The target is a flagellar FlbD family protein from Enterobacteriaceae.

Target sequence: MLIKITALITTRGATNTFTRQGNPVYINSEHIIMFQTENKDSVVYLVDGTRIIVQENPMDIAATIGFQVV

Starting nanobody, numbered sequentially like the target: QVQLQESGGGLVQAGGSLRLSCAASGTISSNYAAGWYRQAPGKERELVASITSNGNTYYADSVKGRFTISRDNAKNTVYLQMNSLKPEDTAVYYCAVRIILESGAFFLLRYWGQGTQVTVSS

The predicted pose of the binder on its target:
């Protein structure tokens, strides 16, 4: 399922893609393996090793991928 | 630990219907996402349909209008109603469930069923 997130920084392996403007990015939610807060940033990890710093907080991410937020 | 049991597969003529069931057992709340995947010989496993914990659905373009995913939270069971079946739908169908485990981070865990064969003859 494609979901919309607001990406600030995308990292794949040792390569960073800097998108400081908070551009919308569509990713396949099936590829998400975990997400967390790291320092002040929310970070999403994908199965292919892609790491995305996002504006949405972890609870917003959970809701966006279709889980109930309590 | 979650265990998944698929049922309802089999052999059917083109144009026919089947209903697949996926019963989840073990320690599971209703806060899970579920999906049906299929894999034909020599092909990659593909998502066919999914349903969120609050009931929102997704369908692959190849099955839209023919397949319907649903869930019964009281039974922790997910269904795939397959209508107007085509030979191209022949595959092993897998149920999968995703949960969030919170342990310092939010981990998305996925559990797979054993698969059920669906064969559509012309």
């Amino acid at each position: 399922m494609l979901i919309k997130i607001t990406a600030l920084i995308t990292t794949r392996g040792a390569t960073n893609t800097f998108t400081r403007q908070g551009n919308p990015v569509y990713i396949n939610s099936e590829h998400i393996i975990m997400f967390q807060t790291e320092n002040k940033d929310s970070v999403v990890y994908l199965v292919d090793g892609t790491r995305i710093i996002v504006q949405e907080n972890p609870m917003d991410i959970a809701a966006t991928i279709g889980f109930q937020v309590v | 630990q979650v265990q998944l049991q698929e049922s309802g597969g089999g052999l059917v003529q083109a144009g026919g219907s089947l209903r697949l069931s996926c019963a989840a057992s073990g320690t599971i709340s209703s806060n899970y996402a579920a999906g049906w995947y299929r894999q034909a010989p020599g092909k990659e496993r593909e998502l066919v349909a999914s349903i969120t914990s609050n009931g929102n659905t997704y369908y692959a373009d190849s099955v839209k209008g023919r397949f319907t995913i649903s869930r019964d939270n009281a039974k922790n069971t997910v269904y795939l109603q397959m209508n107007s079946l085509k030979p191209e739908d022949t595959a092993v169908y897998y149920c999968a469930v995703r949960i969030i485990l919170e342990s310092g981070a939010f981990f998305l865990l996925r559990y797979w069923g054993q698969g059920t064969q669906v064969t559509v003859s012309s």

All structures and binding effects described here come from computation, and none has been measured.

What does arginine do in place of Ala105, in the binder's CDR3? The predicted effect is negative. Alanine rests against the target's Gln36, while arginine also reaches Met34 and forms a hydrogen bond to Gln36. These added contacts do not explain the decline, and the starting design remains the incumbent, the best so far.

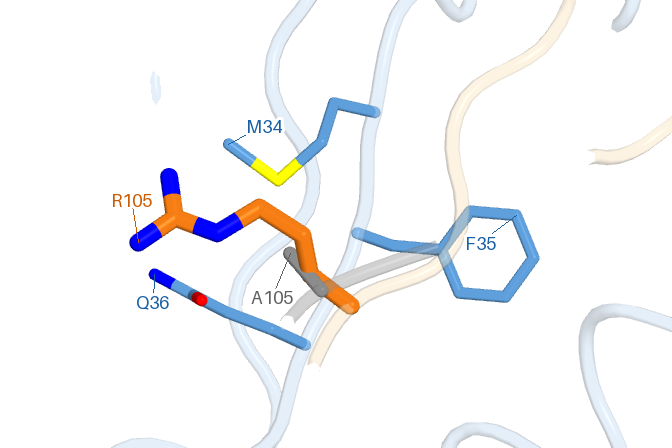
Arginine in place of Ala105 near the target's Met34, Phe35 and Gln36, with the old side chain gray, the new one orange and target residues blue. Throughout, dashed lines are the polar contacts of just the one model drawn; the text goes by what most predictions agree on, which may be fewer bonds.

How does CDR3 respond to aspartate in place of Gly104 and arginine in place of Leu108? The calculation strongly disfavors this variant and cannot place it reliably on the target. Gly104 only grazes the target's Gln36, but Leu108 nestles among Ile32, Phe35, Ile65 and Phe67 and makes a backbone hydrogen bond with Ile33. Burying a charge in that hydrophobic patch is a plausible cause, though the two mutations are not separated.

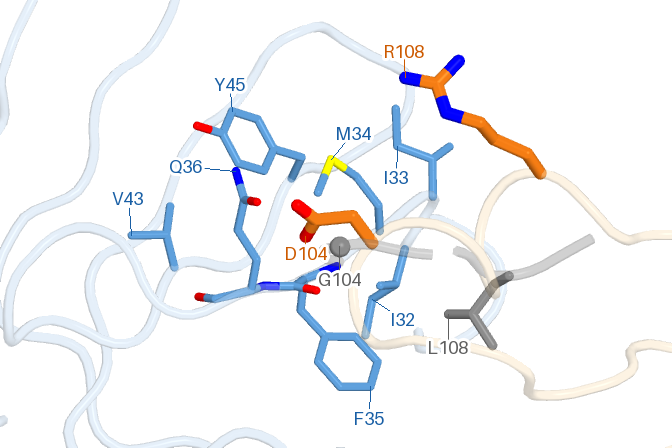
Arg108 and Asp104, overlaid on the incumbent's pose, near target residues Ile32 to Gln36.

What about aspartate in place of Asn54 in CDR2, together with leucine in place of Phe106 in CDR3? The pair is predicted to be severely damaging, leaving no dependable model of the complex. Asn54 only brushes the target's Gly66 and Gln68. Phe106 is more involved, bonding backbone to backbone with the target's Phe35 while its ring lies against Phe35, Pro58 and Met59. The new charge, the lost ring or both could be responsible.

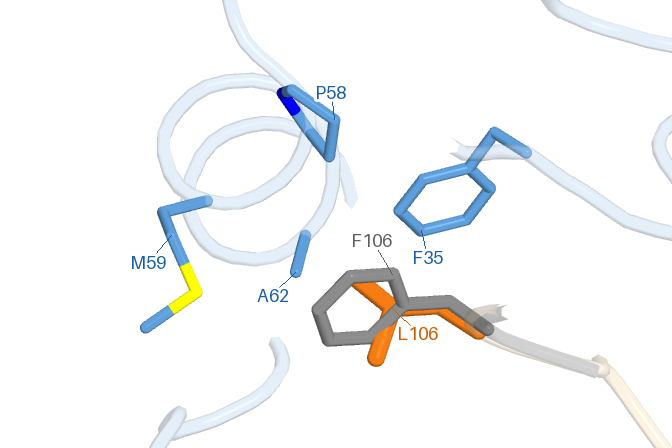
Leucine in place of Phe106 beside the target's Phe35, Pro58, Met59 and Ala62.

How does tyrosine fare in place of Phe107 in CDR3? It is computed to be favorable, and the variant becomes the incumbent. Either ring lies against the target's Met34, and the added hydroxyl has no evident partner. Elsewhere, the binder's Asn31 loses touch with the target's Phe67, and Leu108 with Phe35. The contacts do not account for the gain, although a hydroxyl may suit a partly exposed ring.

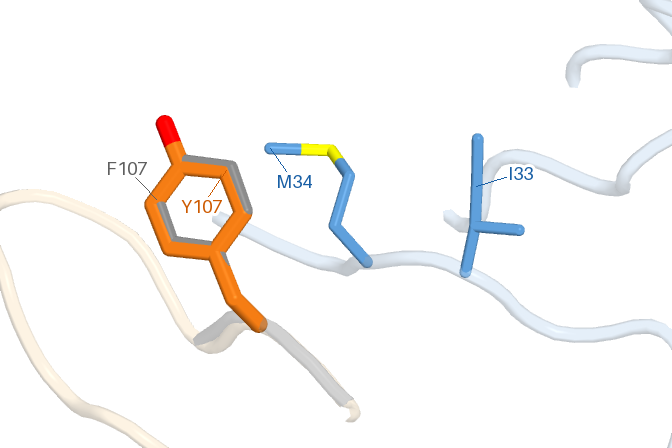
Tyrosine in place of Phe107 beside the target's Ile33 and Met34.

With Tyr107 carried forward, what does leucine in place of Phe106 do alone? The calculation disfavors it. Leucine keeps the backbone hydrogen bond and still touches the target's Phe35 and Pro58, but no longer reaches Met59, while the binder's Leu108 regains contact with Phe35. The smaller side chain probably covers this hydrophobic surface less well than a ring does.

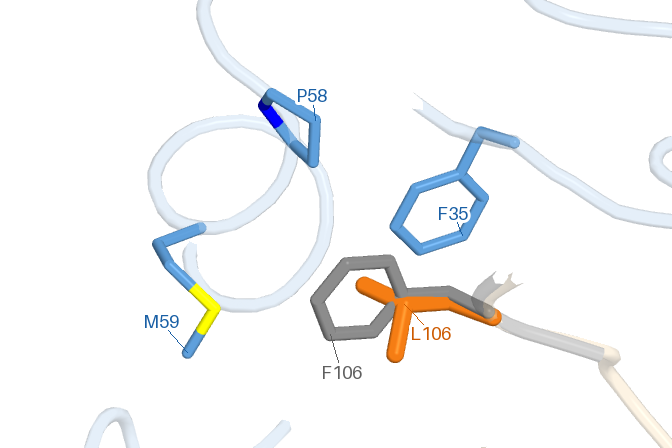
Leucine in place of Phe106 with the target's Phe35, Pro58 and Met59.

What happens with tyrosine in place of Ala105 and valine in place of Phe106? The predicted effect is strongly negative, and no trustworthy binding arrangement emerges. The variant adds bulk where alanine meets the target's Gln36 and removes it where phenylalanine spans Phe35, Pro58 and Met59. Short, branched valine may be unable to bridge that surface, but this result cannot apportion the loss.

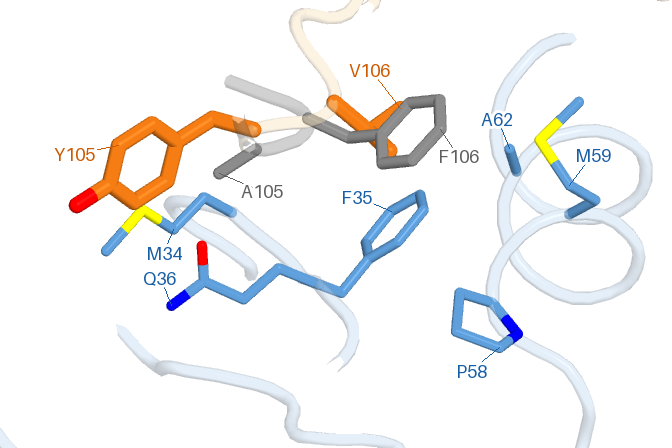
Val106 and Tyr105 near the target's Met34, Phe35, Gln36, Pro58 and Met59.

And tyrosine in place of Ala105 by itself? This is computed to be unfavorable, though less so than the double mutation, which suggests that valine added to the harm. Tyrosine touches the target's Met34 as well as Gln36, but the binder's neighboring Phe106 loses Met59. As with arginine, a larger side chain here gains contact without benefit, perhaps because it disturbs how the loop sits.

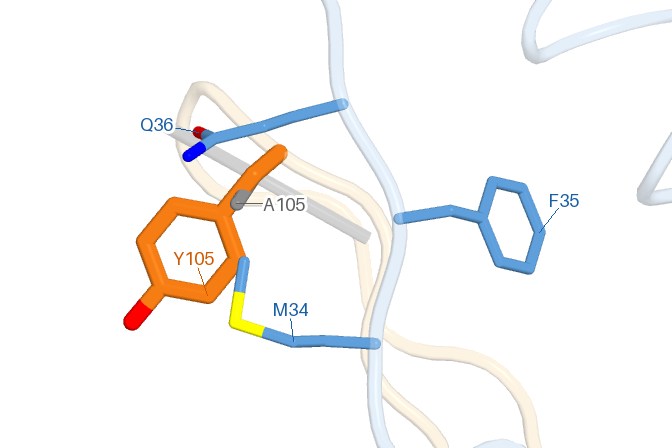
Tyrosine in place of Ala105 beside the target's Met34, Phe35 and Gln36.

What follows from tyrosine in place of Ile100 in CDR3? It is predicted to be very damaging, and the position of the binder becomes uncertain. Isoleucine fits against the target's helical Ala62 and the ring of Phe67. A longer, rigid side chain with a polar tip is probably hard to accommodate in that nonpolar space.

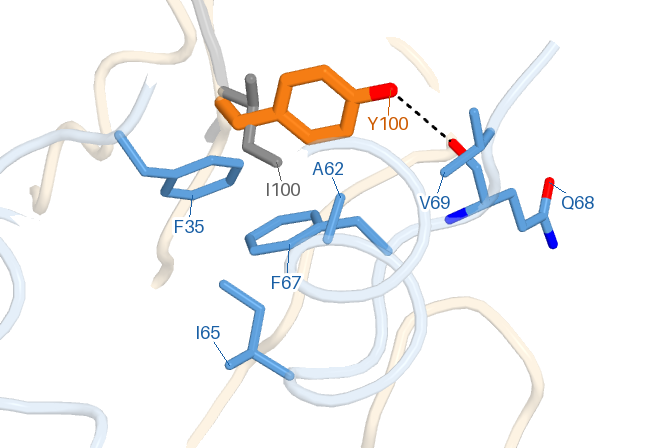
Tyrosine in place of Ile100 among the target's Phe35, Ala62, Ile65 and Phe67.

How does the binder do with alanine in place of Ser53 in CDR2 and tyrosine in place of Phe106? The calculation favors this variant, so both mutations join Tyr107 in the incumbent. Ala53 retains the backbone hydrogen bond with the target's Gly66, but gives up serine's other bonds to the Gly66 and Gln68 backbone and its contact with Gln68. Tyr106 keeps the backbone bond to Phe35 and lies against Phe35 and Pro58, though not Met59. The binder's Asn31 regains the target's Phe67, and Arg98 now touches Glu30.

Neither mutation can be credited alone, and the contacts offer no clear explanation. Because both leucine and tyrosine at 106 lose Met59, that contact alone is unlikely to decide the outcome.

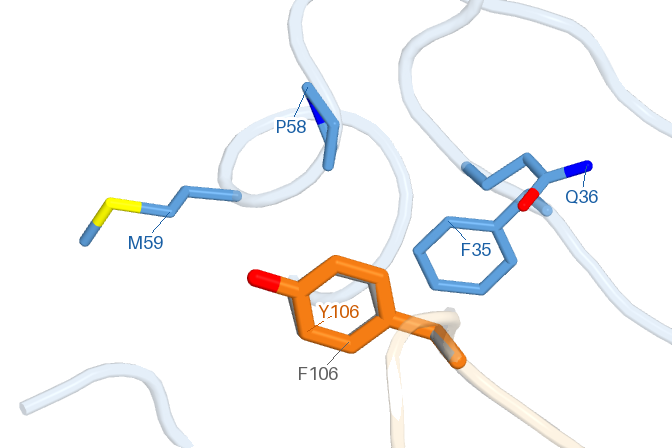
Tyrosine in place of Phe106 beside the target's Phe35, Gln36, Pro58 and Met59.

What is the effect of leucine in place of Asn31 in CDR1? It is computed to be highly unfavorable, with no reliable placement on the target. Asparagine sits against the target's Phe67 and Gln68 and makes a hydrogen bond to the Gln68 backbone. Leucine is similar in size but its side chain cannot form that bond, which may be what holds this edge of the interface.

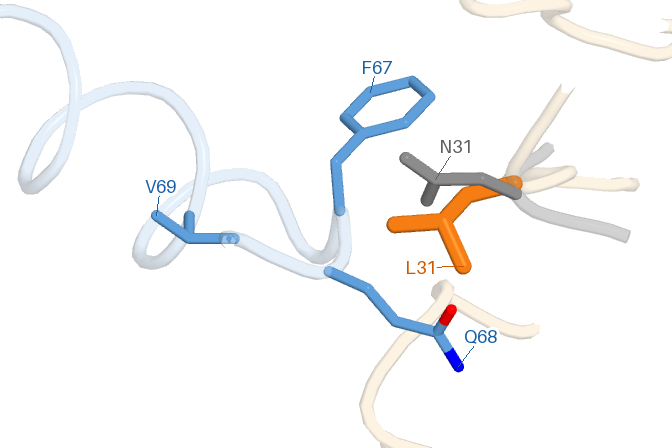
Leucine in place of Asn31, overlaid on the incumbent's pose, near the target's Phe67, Gln68 and Val69.

What does histidine do in place of Arg98 in CDR3? The calculation heavily disfavors it and finds no convincing complex. Arginine forms hydrogen bonds to the backbone of the target's Ser29 and Ile32 and lies alongside Glu30. Histidine is shorter and usually neutral, so it probably cannot reach the same backbone oxygens or complement the nearby acid.

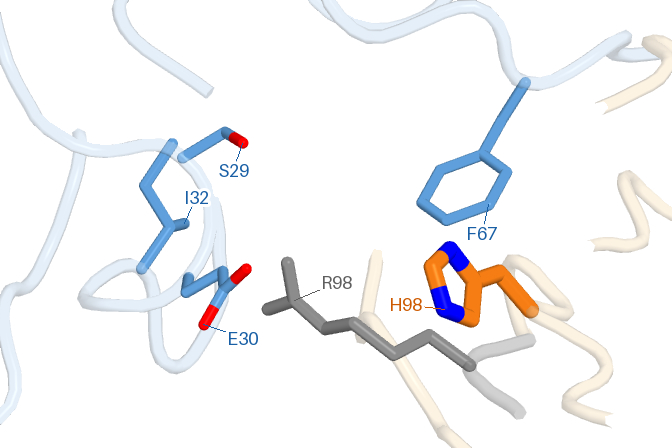
Histidine in place of Arg98 near the target's Ser29, Glu30, Ile32 and Phe67.

How about tyrosine in place of Arg98? The predicted effect is again strongly negative, and the binding geometry is left in doubt. Tyrosine has more reach than histidine, but its neutral hydroxyl seems a poor replacement for a charged group that can bond to the target's Ser29 and Ile32 at once.

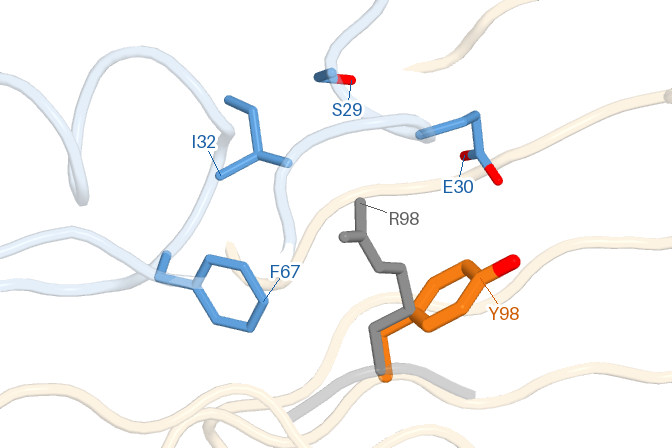
Tyrosine in place of Arg98, overlaid on the incumbent's pose, near the target's Ser29, Glu30, Ile32 and Phe67.

What comes of tryptophan in place of Arg98? It too is predicted to be severely damaging, with no credible fit to the target. The indole can donate a hydrogen bond, but it is broad, stiff and uncharged. It probably cannot follow arginine's path to the target backbone beside Glu30.

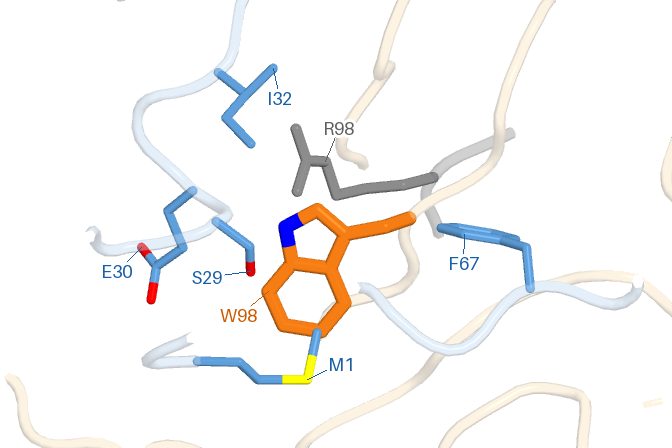
Tryptophan in place of Arg98 near the target's Met1, Ser29, Glu30, Ile32 and Phe67.

How does asparagine behave in place of Leu108? The computed result is very unfavorable, and the complex cannot be modelled with confidence. In the incumbent, leucine touches the target's Ile32, Ile65 and Phe67 while its backbone pairs with Ile33. Asparagine is about as large, so polarity is the likely problem: an amide would shed water here and meet only nonpolar side chains. This fits the earlier variant containing Arg108.

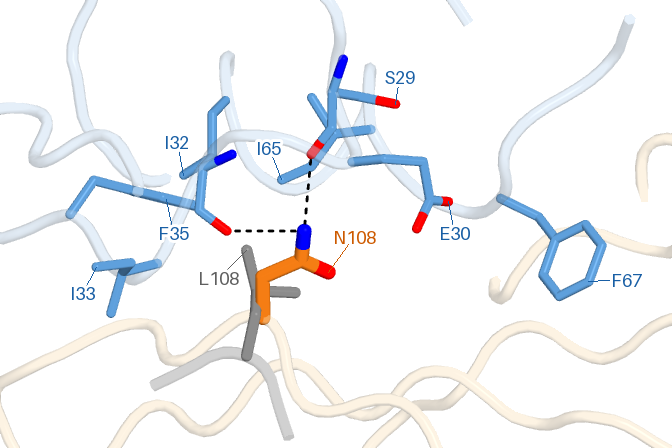
Asparagine in place of Leu108 among the target's Ile32, Ile33, Phe35, Ile65 and Phe67.

What results from glycine in place of Ala33 in CDR1 and alanine in place of Ile99 in CDR3? The calculation disfavors the pair by a wide margin. Ala33 rests on the target's Phe67, which glycine scarcely reaches, and position 99 is marginal to the interface before and after. The binder's Asn31 loses both Phe67 and its bond to the Gln68 backbone, and Arg98 loses its bond to Ile32.

New interactions appear, from the binder's Ser29, Thr52 and Arg98 to the target's Gln68, Met1 and Glu30 respectively, but they do not compensate. Trimming both side chains may remove support for the loops, though their separate effects are unknown.

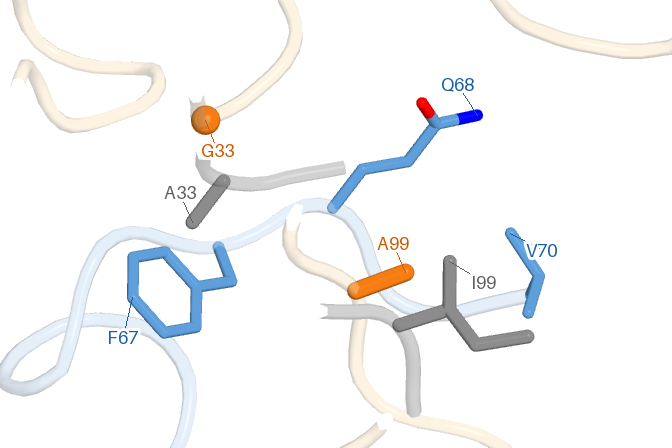
Ala99 and Gly33 near the target's Phe67, Gln68 and Val70.

What does phenylalanine do in place of Arg98? Its predicted effect is sharply negative, again without a dependable binding arrangement. The ring has no donor for the backbone of the target's Ser29 or Ile32. Since histidine, tyrosine and tryptophan fare similarly, the site appears to need arginine's combination of reach, charge and hydrogen bonding.

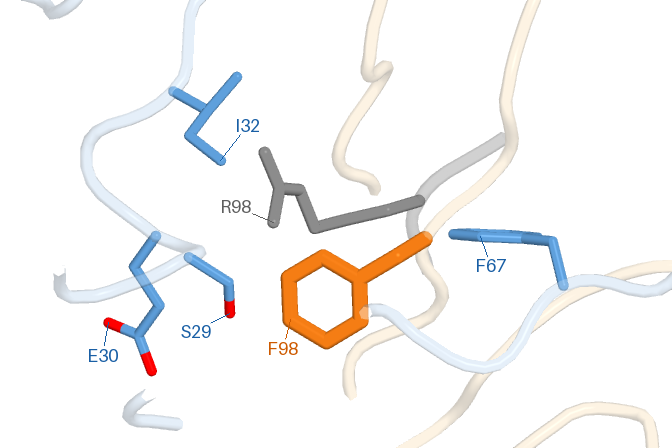
Phenylalanine in place of Arg98 near the target's Ser29, Glu30, Ile32 and Phe67.

How does leucine fare in place of Ala33? It is predicted to be advantageous and is carried forward. Leucine keeps the contact with the target's Phe67 and extends to Gly66. The binder's Ala53 also comes against Phe67, while Leu108 loses Ile65. The larger hydrophobic side chain probably fills spare room beside this target loop, consistent with the decline of the variant containing Gly33.

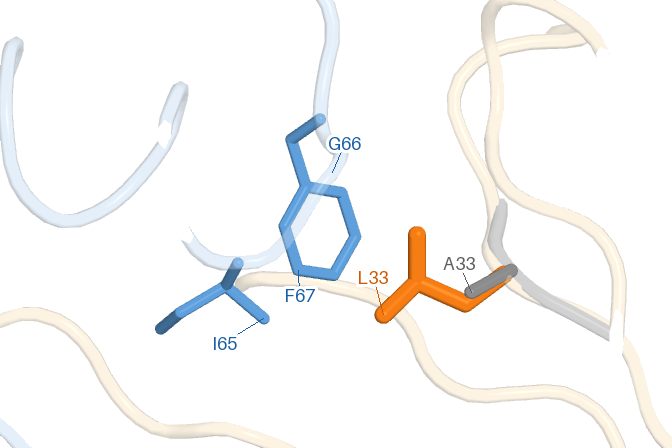
Leucine in place of Ala33 beside the target's Ile65, Gly66 and Phe67.

The best design overall therefore carries Leu33, Ala53, Tyr106 and Tyr107. The calculation favors it strongly over the starting nanobody and models its interface with confidence. In that model, the binder's Tyr106 reaches the target's Met59, and Asn54 forms a hydrogen bond to Gln68.

Final sequence: QVQLQESGGGLVQAGGSLRLSCAASGTISSNYLAGWYRQAPGKERELVASITANGNTYYADSVKGRFTISRDNAKNTVYLQMNSLKPEDTAVYYCAVRIILESGAYYLLRYWGQGTQVTVSS

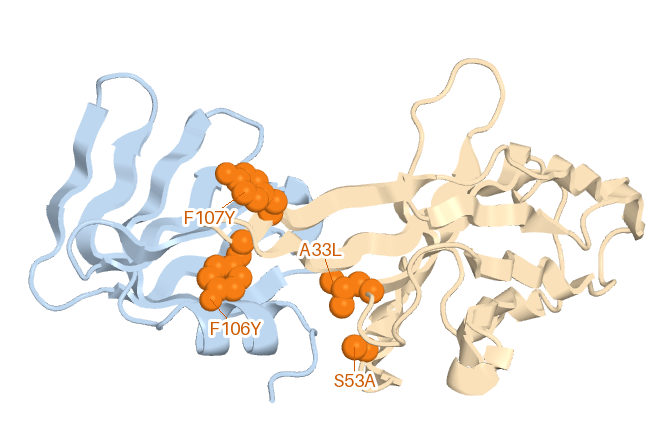
The final complex, with the target pale blue, the binder pale orange and the side chains that differ from the start as orange spheres.

For this target, the predictions favor a CDR3 whose backbone at 106 and 108 pairs with the target's strand at Phe35 and Ile33. They favor an aromatic ring at binder position 106, over the target's Phe35 and Pro58, tyrosine at 107 against Met34, and a small residue at 105. Around the target's Phe67 they favor aliphatic side chains: the binder's Leu33, Ile100 and Leu108.

Polar contacts flank this hydrophobic center. On one side, the binder's Arg98 bonds to the backbone of the target's Ser29 and Ile32, while Arg110 and framework Tyr37, neither of which was varied, engage Glu30. On the other, the binder's Asn31 bonds to the Gln68 backbone, and Ala53 pairs with Gly66 through its own backbone.

The predictions argue against rings at binder position 98, polar side chains at 108, bulk at 100 or 105, smaller aliphatic residues at 106, leucine at 31, and shrinking 33 and 99 together. They favor side chains that match the local shape and chemistry, and extra contacts alone are no guide to better predicted binding.